# Fitting a helical minibinder to a mixed surface

A protein surface that mixes oily and charged side chains poses a chemical problem: a binder must cover the nonpolar parts without stranding polar groups away from water. Here that surface belongs to an aminoglycoside phosphotransferase domain-containing protein from Nocardiopsaceae. The site combines a helix bearing methionine, leucine and tyrosine with strands bearing tryptophans and acidic residues.

Target sequence: MQMSELSMMYALDRLGLSLDGEVRMGFNNVTVSARAVTPEGSPVWVRVSRVPQPPLWPRAHAIKEAQVLVNRVPMPRVIDECEWEQWDDDLEKMGHARALVFEWVDGSPVFPEPTADTAPDVSDVWWRQLRDVHDAITTAEWAGPGRSEKHFARRVTRHLPDAPGLTHIPWVPQHGDFHWANLVSPLTVVDWEGFSLAPAGLDAATLLTYSLSHPPTAERVSTIFSDVLSGDLGRCVQIYACVDVMTAVEAGFHPHLEQPIREHMRFLLS

Starting binder, 78 residues: LKALEDPSLSRKEKLEALQGYFHRKTFFAVNEIMSEGKKYFEEKGDQEGLQAFSSALTAVYILLRDVIDDFFNALMKQ

Computed backbone of the complex, before any changes:
């Protein structure tokens, strides 16, 4: 299903909302998002996406499942939703769509892109809050779909065949897309579509990987998460995160991360 | 439809706005019809009926999209 301006316009009509800005297309046009306003004039964020029926994707409901964290972590609340049938160009038939309405998040992403190419304009308090948020996610009680343990093991052992500690890594809740465009100042964590059980430390390792293009920021991330990222387990999860981000680089995203990631991988493997 | 009352818009710009309006209304109507039909056939447990209904509605939607574009393309060539 190709999401479009029509998909957003229909969602807003169903929800009684008015568009207040540009409709933004997601990756491969599978989602669309926009700022909207309620009849009372309150701002909201609306996300429209395909929902396969029957669900073929184990994590198809990740955003709604992450709402278990709303009292532990600063994050947008889902305040309304609707579902409908619309034309699906990929299936060449009618498919299932869903709109989610979020509270508006005050502030701006630390960076407009996932990468830190300069120093983040955030306080020491924000950095301490970031660590607390990471820990609140990691220690949450939640039993849901996880990333593939086989895929994790395969990626790590491809680069480190005798990976010590690989079988001892706990699988815990992680945001799954923990990068600079999803961190807001004042601290709020957005875009929970990657929420899953994953190797402990994945979020910290992901943020480090996206920081490698700016060494002072990478050092600050390494310091804040030093216990999480150190040792044999931290090494494994950093290898996995580097490979995961390199997949996006190989697809043409963030090309300037290629050399820093390869250098960091050499360090991890030495 | 407010674009039709805007004196700063050309004939072509007004026709493009009206074409967009037709596409929007068609999309909305098909979504409503599909949702109503899905509810009806699912409540009856009629999976074959649902599939036939969905296929027919799909064919209608595809035809309407093409007819709208052909109609407005013809008007814009005048």

All structures and outcomes here are predictions, with no affinity measurements behind them.

The binder's first helix lays Arg24, Phe27 and Phe28 against the target helix, while its Asn31, Met34 and Lys38 reach the strands. Its second helix covers target Trp87. Each candidate is compared with the reference, the best design so far, and edits always name binder positions. They come in pairs, so the effect of either one is a matter of inference.

## Around target Tyr10 and Trp87

The first candidate is E32I/R65I. Binder Glu32 packs against target Tyr10 and hydrogen-bonds to it, while Arg65 only grazes target Trp87 and Asp89. Predicted affinity falls sharply, and the model finds no reliable pose. Isoleucine cannot hydrogen-bond through its side chain, so losing the partner for the tyrosine hydroxyl is one plausible cause.

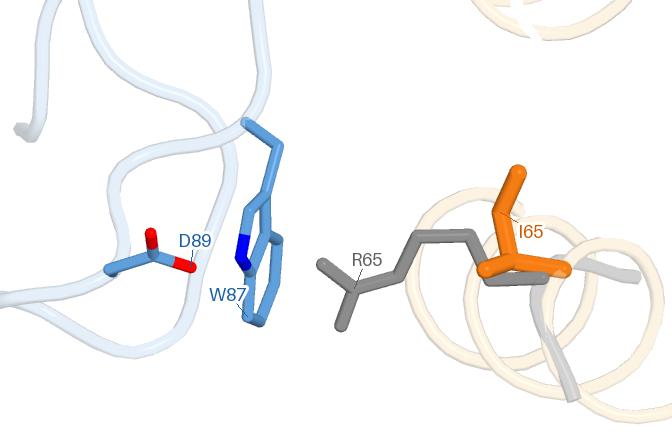
R65I overlaid on the earlier pose near target Trp87 and Asp89, with the old side chain gray, the new one orange and target residues blue. Here and below, any dashes link polar atoms that lie close in one sampled model; the text counts only contacts that most of the models share.

E32P/Y61F changes the same Tyr10 partner along with binder Tyr61, which rests on target Trp87. The result is a large predicted loss, again without a dependable placement. Proline both removes the carboxylate and disrupts helical backbone bonding, so it seems a likelier cause than the missing hydroxyl at 61.

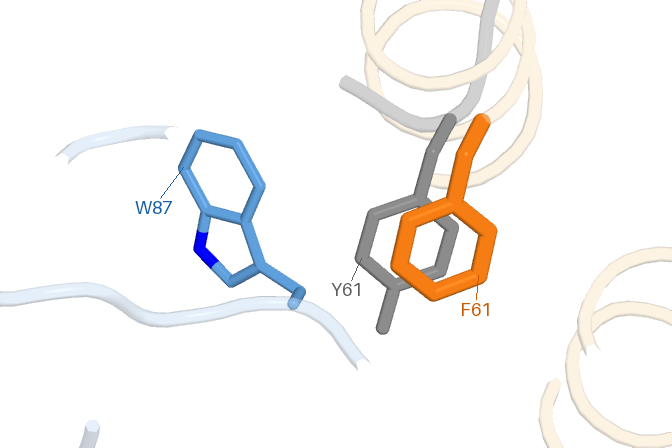
Y61F overlaid on the earlier pose beside target Trp87.

In F28R/T58D, the binder exchanges a ring lying across target Met9, Tyr10 and Asp13, and a threonine touching target Trp87. The pair is predicted to be strongly deleterious, and the docking becomes uncertain. Both edits put charge against largely nonpolar neighbors, which probably costs more than arginine could recover from Asp13.

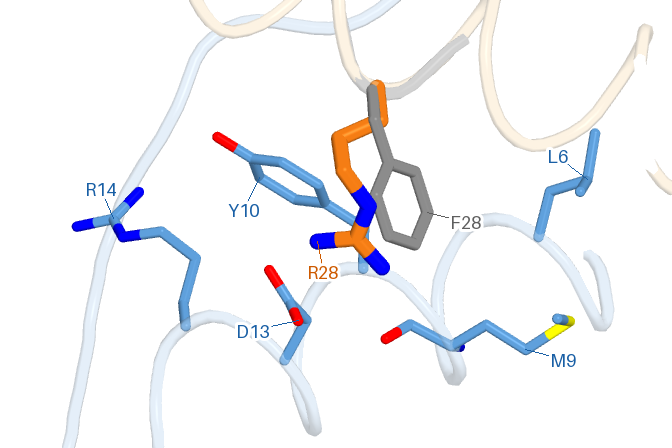
F28R overlaid on the earlier pose among target Leu6, Met9, Tyr10, Asp13 and Arg14.

E32Y/K38N replaces the binder's hydrogen-bond partner for target Tyr10 and the lysine that forms a salt bridge with target Glu85. This candidate underperforms in silico. The binder adopts a different pose, with Tyr32 making no lasting contact and Asn38 hydrogen-bonding to target Glu5. The shift suggests that the original polar pairs help set the binder's position.

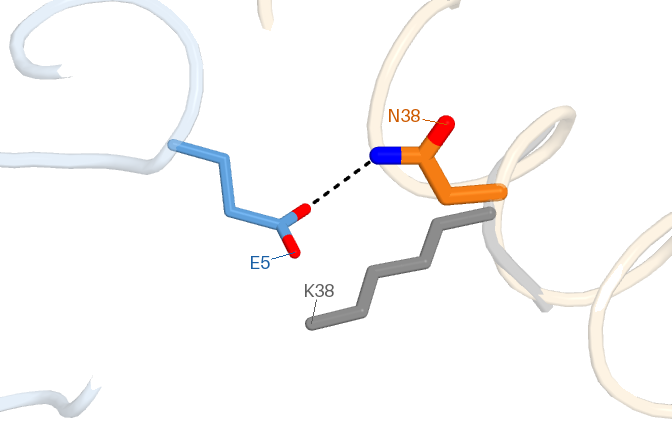
K38N near target Glu5, with the old binder overlaid on the new pose.

E32D/I62V shortens two binder side chains by one carbon each: the glutamate bonded to target Tyr10 and an isoleucine on target Trp87. It is superior by the score and becomes the reference. Asp32 keeps the hydrogen bond, and Val62 still meets Trp87. Elsewhere, binder Arg24 leaves target Leu6, and binder Ser35 loses its bond to the backbone of target Glu85. The contacts do not explain the predicted gain, though a shorter acid may make the same bond while giving up less flexibility.

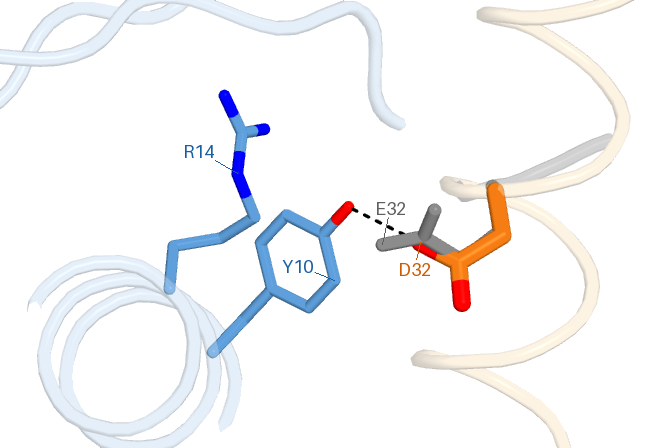
E32D beside target Tyr10 and Arg14.

## The target helix and the edge of the strands

G20A/F27L alters binder Gly20, which just brushes target Met1, and Phe27, which nestles among target Met3, Leu6, Ser7, Tyr10 and Gln86. Predicted affinity falls. Ala20 has no persistent partner, and Leu27 keeps Met3, Leu6 and Gln86 but misses Ser7 and Tyr10. Other contacts rearrange: binder Asn31 gains a hydrogen bond to target Gln86, for example, while binder Phe28 loses target Asp13. Leucine probably cannot span the patch as a flat ring does.

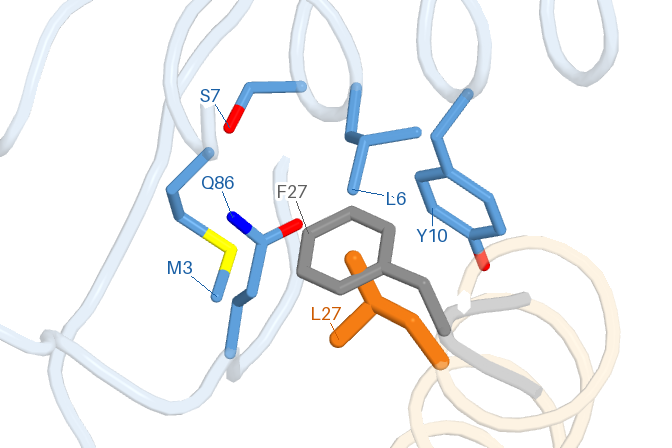
F27L among target Met3, Leu6, Ser7, Tyr10 and Gln86.

S35A/R65G comes next. Binder Ser35 lies at the fringe of target Trp84 and Glu85, while Arg65, in the current reference, leans on target Trp87 and forms a salt bridge with Asp89. The candidate is far inferior by the score. Neither new residue holds a contact with the target. Glycine gives up both packing and charge pairing, and it also favors helices poorly, making it the more likely cause.

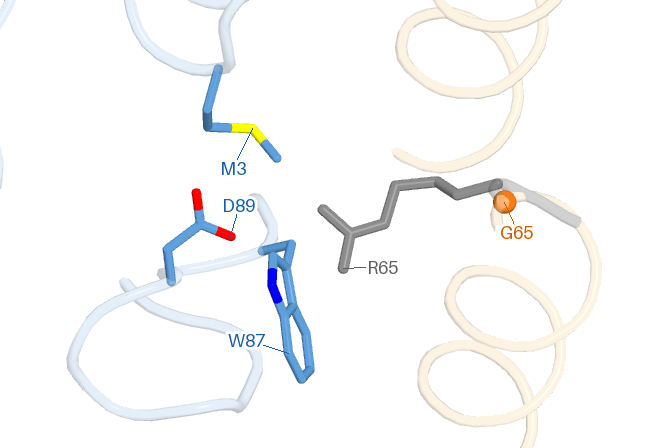
R65G near target Met3, Trp87 and Asp89.

R24L/T58S edits a binder arginine resting on target Met9 and the threonine against target Trp87. The pair is predicted to be beneficial, and the reference now carries it along with E32D/I62V. Leu24 touches both Leu6 and Met9, and Ser58 stays on Trp87. Binder Leu57 picks up target Met94, while Arg65 stops packing on Trp87 but keeps its salt bridge. Leucine seems a natural match for two oily neighbors, although the smaller serine may also help the second helix settle.

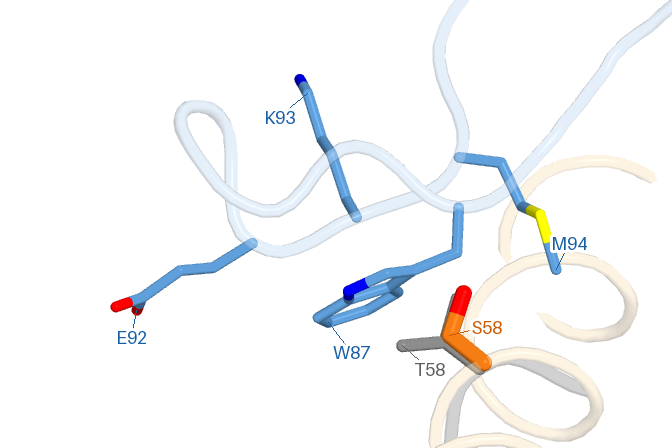
T58S beside target Trp87, Glu92, Lys93 and Met94.

## The patch around target Leu6 and Tyr10

F27Q/F28L replaces both binder rings on the target helix: Phe27, which reaches from Met3 to Tyr10 and across to Gln86, and Phe28, which covers Met9, Tyr10 and Asp13. A large predicted loss follows, with no trustworthy pose. A polar amide and a smaller hydrocarbon presumably leave too little nonpolar surface to cover this patch.

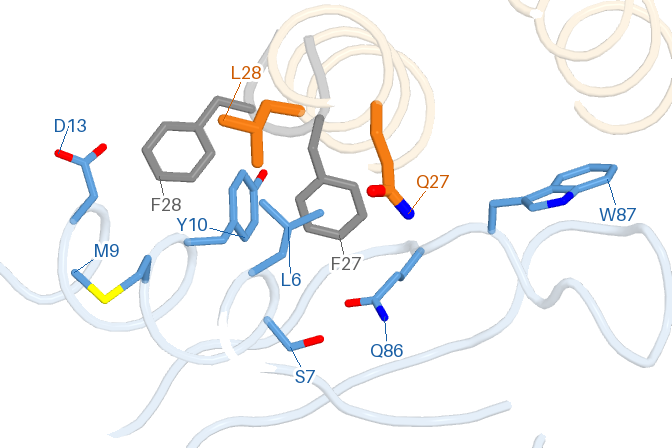
F27Q/F28L with target Leu6, Ser7, Met9, Tyr10, Asp13, Gln86 and Trp87.

With F27M/D32L, the edits fall on two binder residues that meet target Tyr10, one through packing and one through a hydrogen bond. The candidate underperforms badly in silico. Met27 retains target Met3, Leu6 and Gln86 but, like leucine earlier, misses Ser7 and Tyr10, and Leu32 hardly reaches the tyrosine. Weakening both holds on the same residue probably explains the size of the drop.

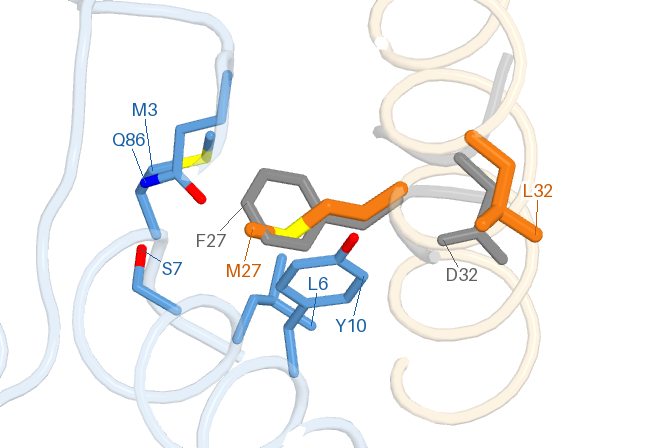
F27M/D32L near target Met3, Leu6, Ser7, Tyr10 and Gln86.

F27I/K38I swaps the binder ring between target Leu6 and Tyr10, together with the lysine paired with target Glu85. Predicted affinity drops steeply, and no placement is convincing. Isoleucine is nonpolar, but it likely lacks the reach of the ring at 27, and it cannot answer a carboxylate at 38.

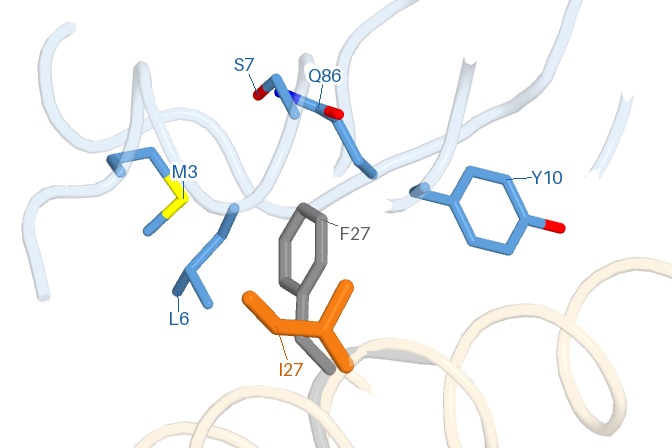
F27I overlaid on the earlier pose among target Met3, Leu6, Ser7, Tyr10 and Gln86.

F27A/F28R again changes the two binder phenylalanines that share target Tyr10. It is predicted to be highly deleterious, leaving the binding mode unresolved. Alanine would leave a gap where one ring sat, while arginine would bring charge next to target Met9.

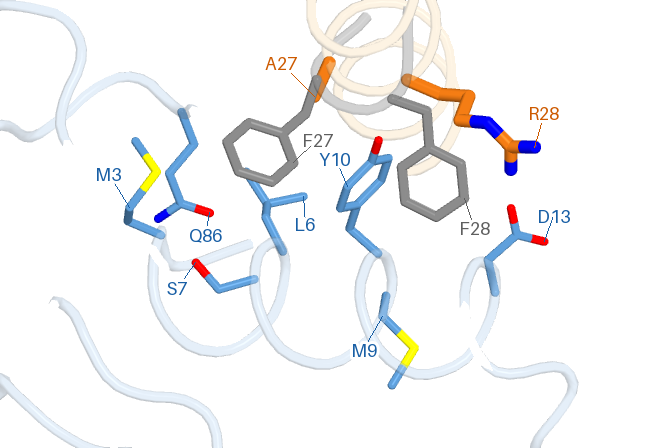
F27A/F28R overlaid on the earlier pose with target Met3, Leu6, Ser7, Met9, Tyr10, Asp13 and Gln86.

## Target Met94, Asp89 and their neighbors

M34F/L57F puts rings in place of binder Met34, which touches target Glu85 and Met94, and Leu57, which also touches Met94. This candidate is inferior by the score. Phe34 keeps both partners, but Phe57 has no stable contact. Binder Ser58 gains packing on target Lys93 and a hydrogen bond to the Met94 backbone, while binder Asn31 loses target Trp84. The rigid rings may fit less easily here than the aliphatic chains they replace.

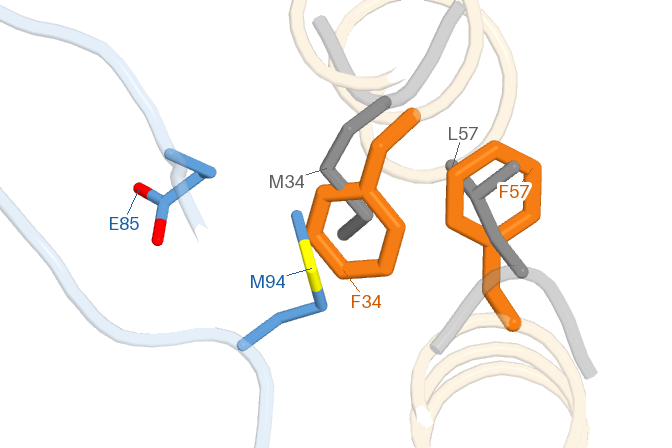
M34F/L57F beside target Glu85 and Met94.

F27L/R65L changes the binder ring on the target helix and the arginine that pairs with target Asp89. The predicted loss is large, and the model cannot settle on a pose. Leu27 accompanied a smaller loss when Arg65 was intact, which suggests that the salt bridge matters, although the reference and the accompanying edit both differ.

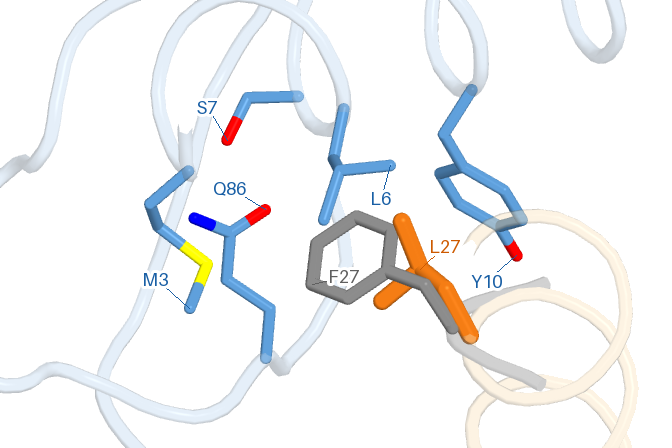
F27L overlaid on the earlier pose near target Met3, Leu6, Ser7, Tyr10 and Gln86.

S55D/V62K edits binder Ser55, which has no regular target partner, and Val62, which sits on target Trp87. The pair is predicted to be neutral, so the reference stands. Asp55 also makes no lasting contact, while Lys62 keeps Trp87 and adds a salt bridge to target Glu92. Binder Val30 and Ser58 gain contacts with target Met94 as Leu57 loses its own. Lysine's hydrocarbon stem can apparently stand in for valine, but an exposed salt bridge may barely repay the cost of shedding water.

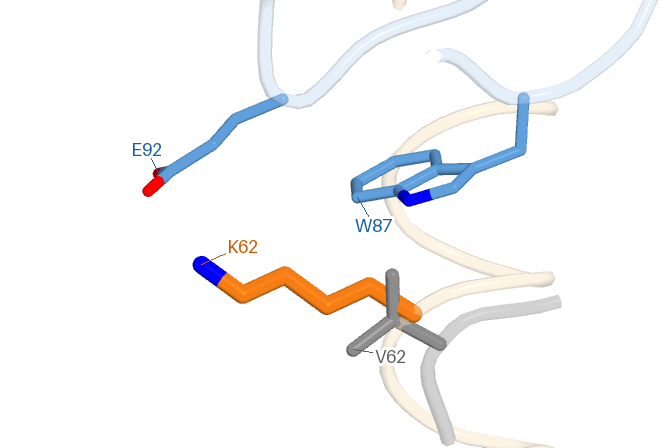
V62K beside target Trp87 and Glu92.

## What this target wants

The best design carries R24L/E32D/T58S/I62V. It is far superior to the start by the score, and its interface is predicted with confidence.

Final binder sequence: LKALEDPSLSRKEKLEALQGYFHLKTFFAVNDIMSEGKKYFEEKGDQEGLQAFSSALSAVYVLLRDVIDDFFNALMKQ

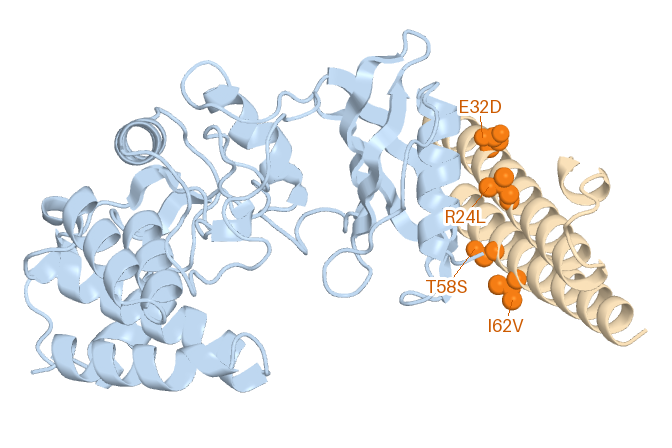
The final complex, with the target pale blue, the binder pale orange and side chains that differ from the start shown as orange spheres.

On the target helix, the predictions favor phenylalanines at binder positions 27 and 28, with leucine at 24 covering target Leu6 and Met9. The case is strongest at 27, where every candidate lacking the ring shows a predicted loss.

Around this core, they favor matched polar partners: a short acid at binder position 32 for target Tyr10, Lys38 for target Glu85 and Arg65 for target Asp89. Binder Asn31, never edited, links target Tyr10 to Trp84 and Gln86.

On the strands, the favored design places Met34 and Leu57 against target Met94, and Ser58, Tyr61 and Val62 against target Trp87. Lysine also appears tolerated at 62.

The predictions argue against stripping the polar side chains at 32, 38 or 65, putting proline or glycine into the contact helices, introducing charge at 28 or 58, and placing rings at both 34 and 57. Because all edits are tested in pairs, these preferences are firmest where several candidates agree.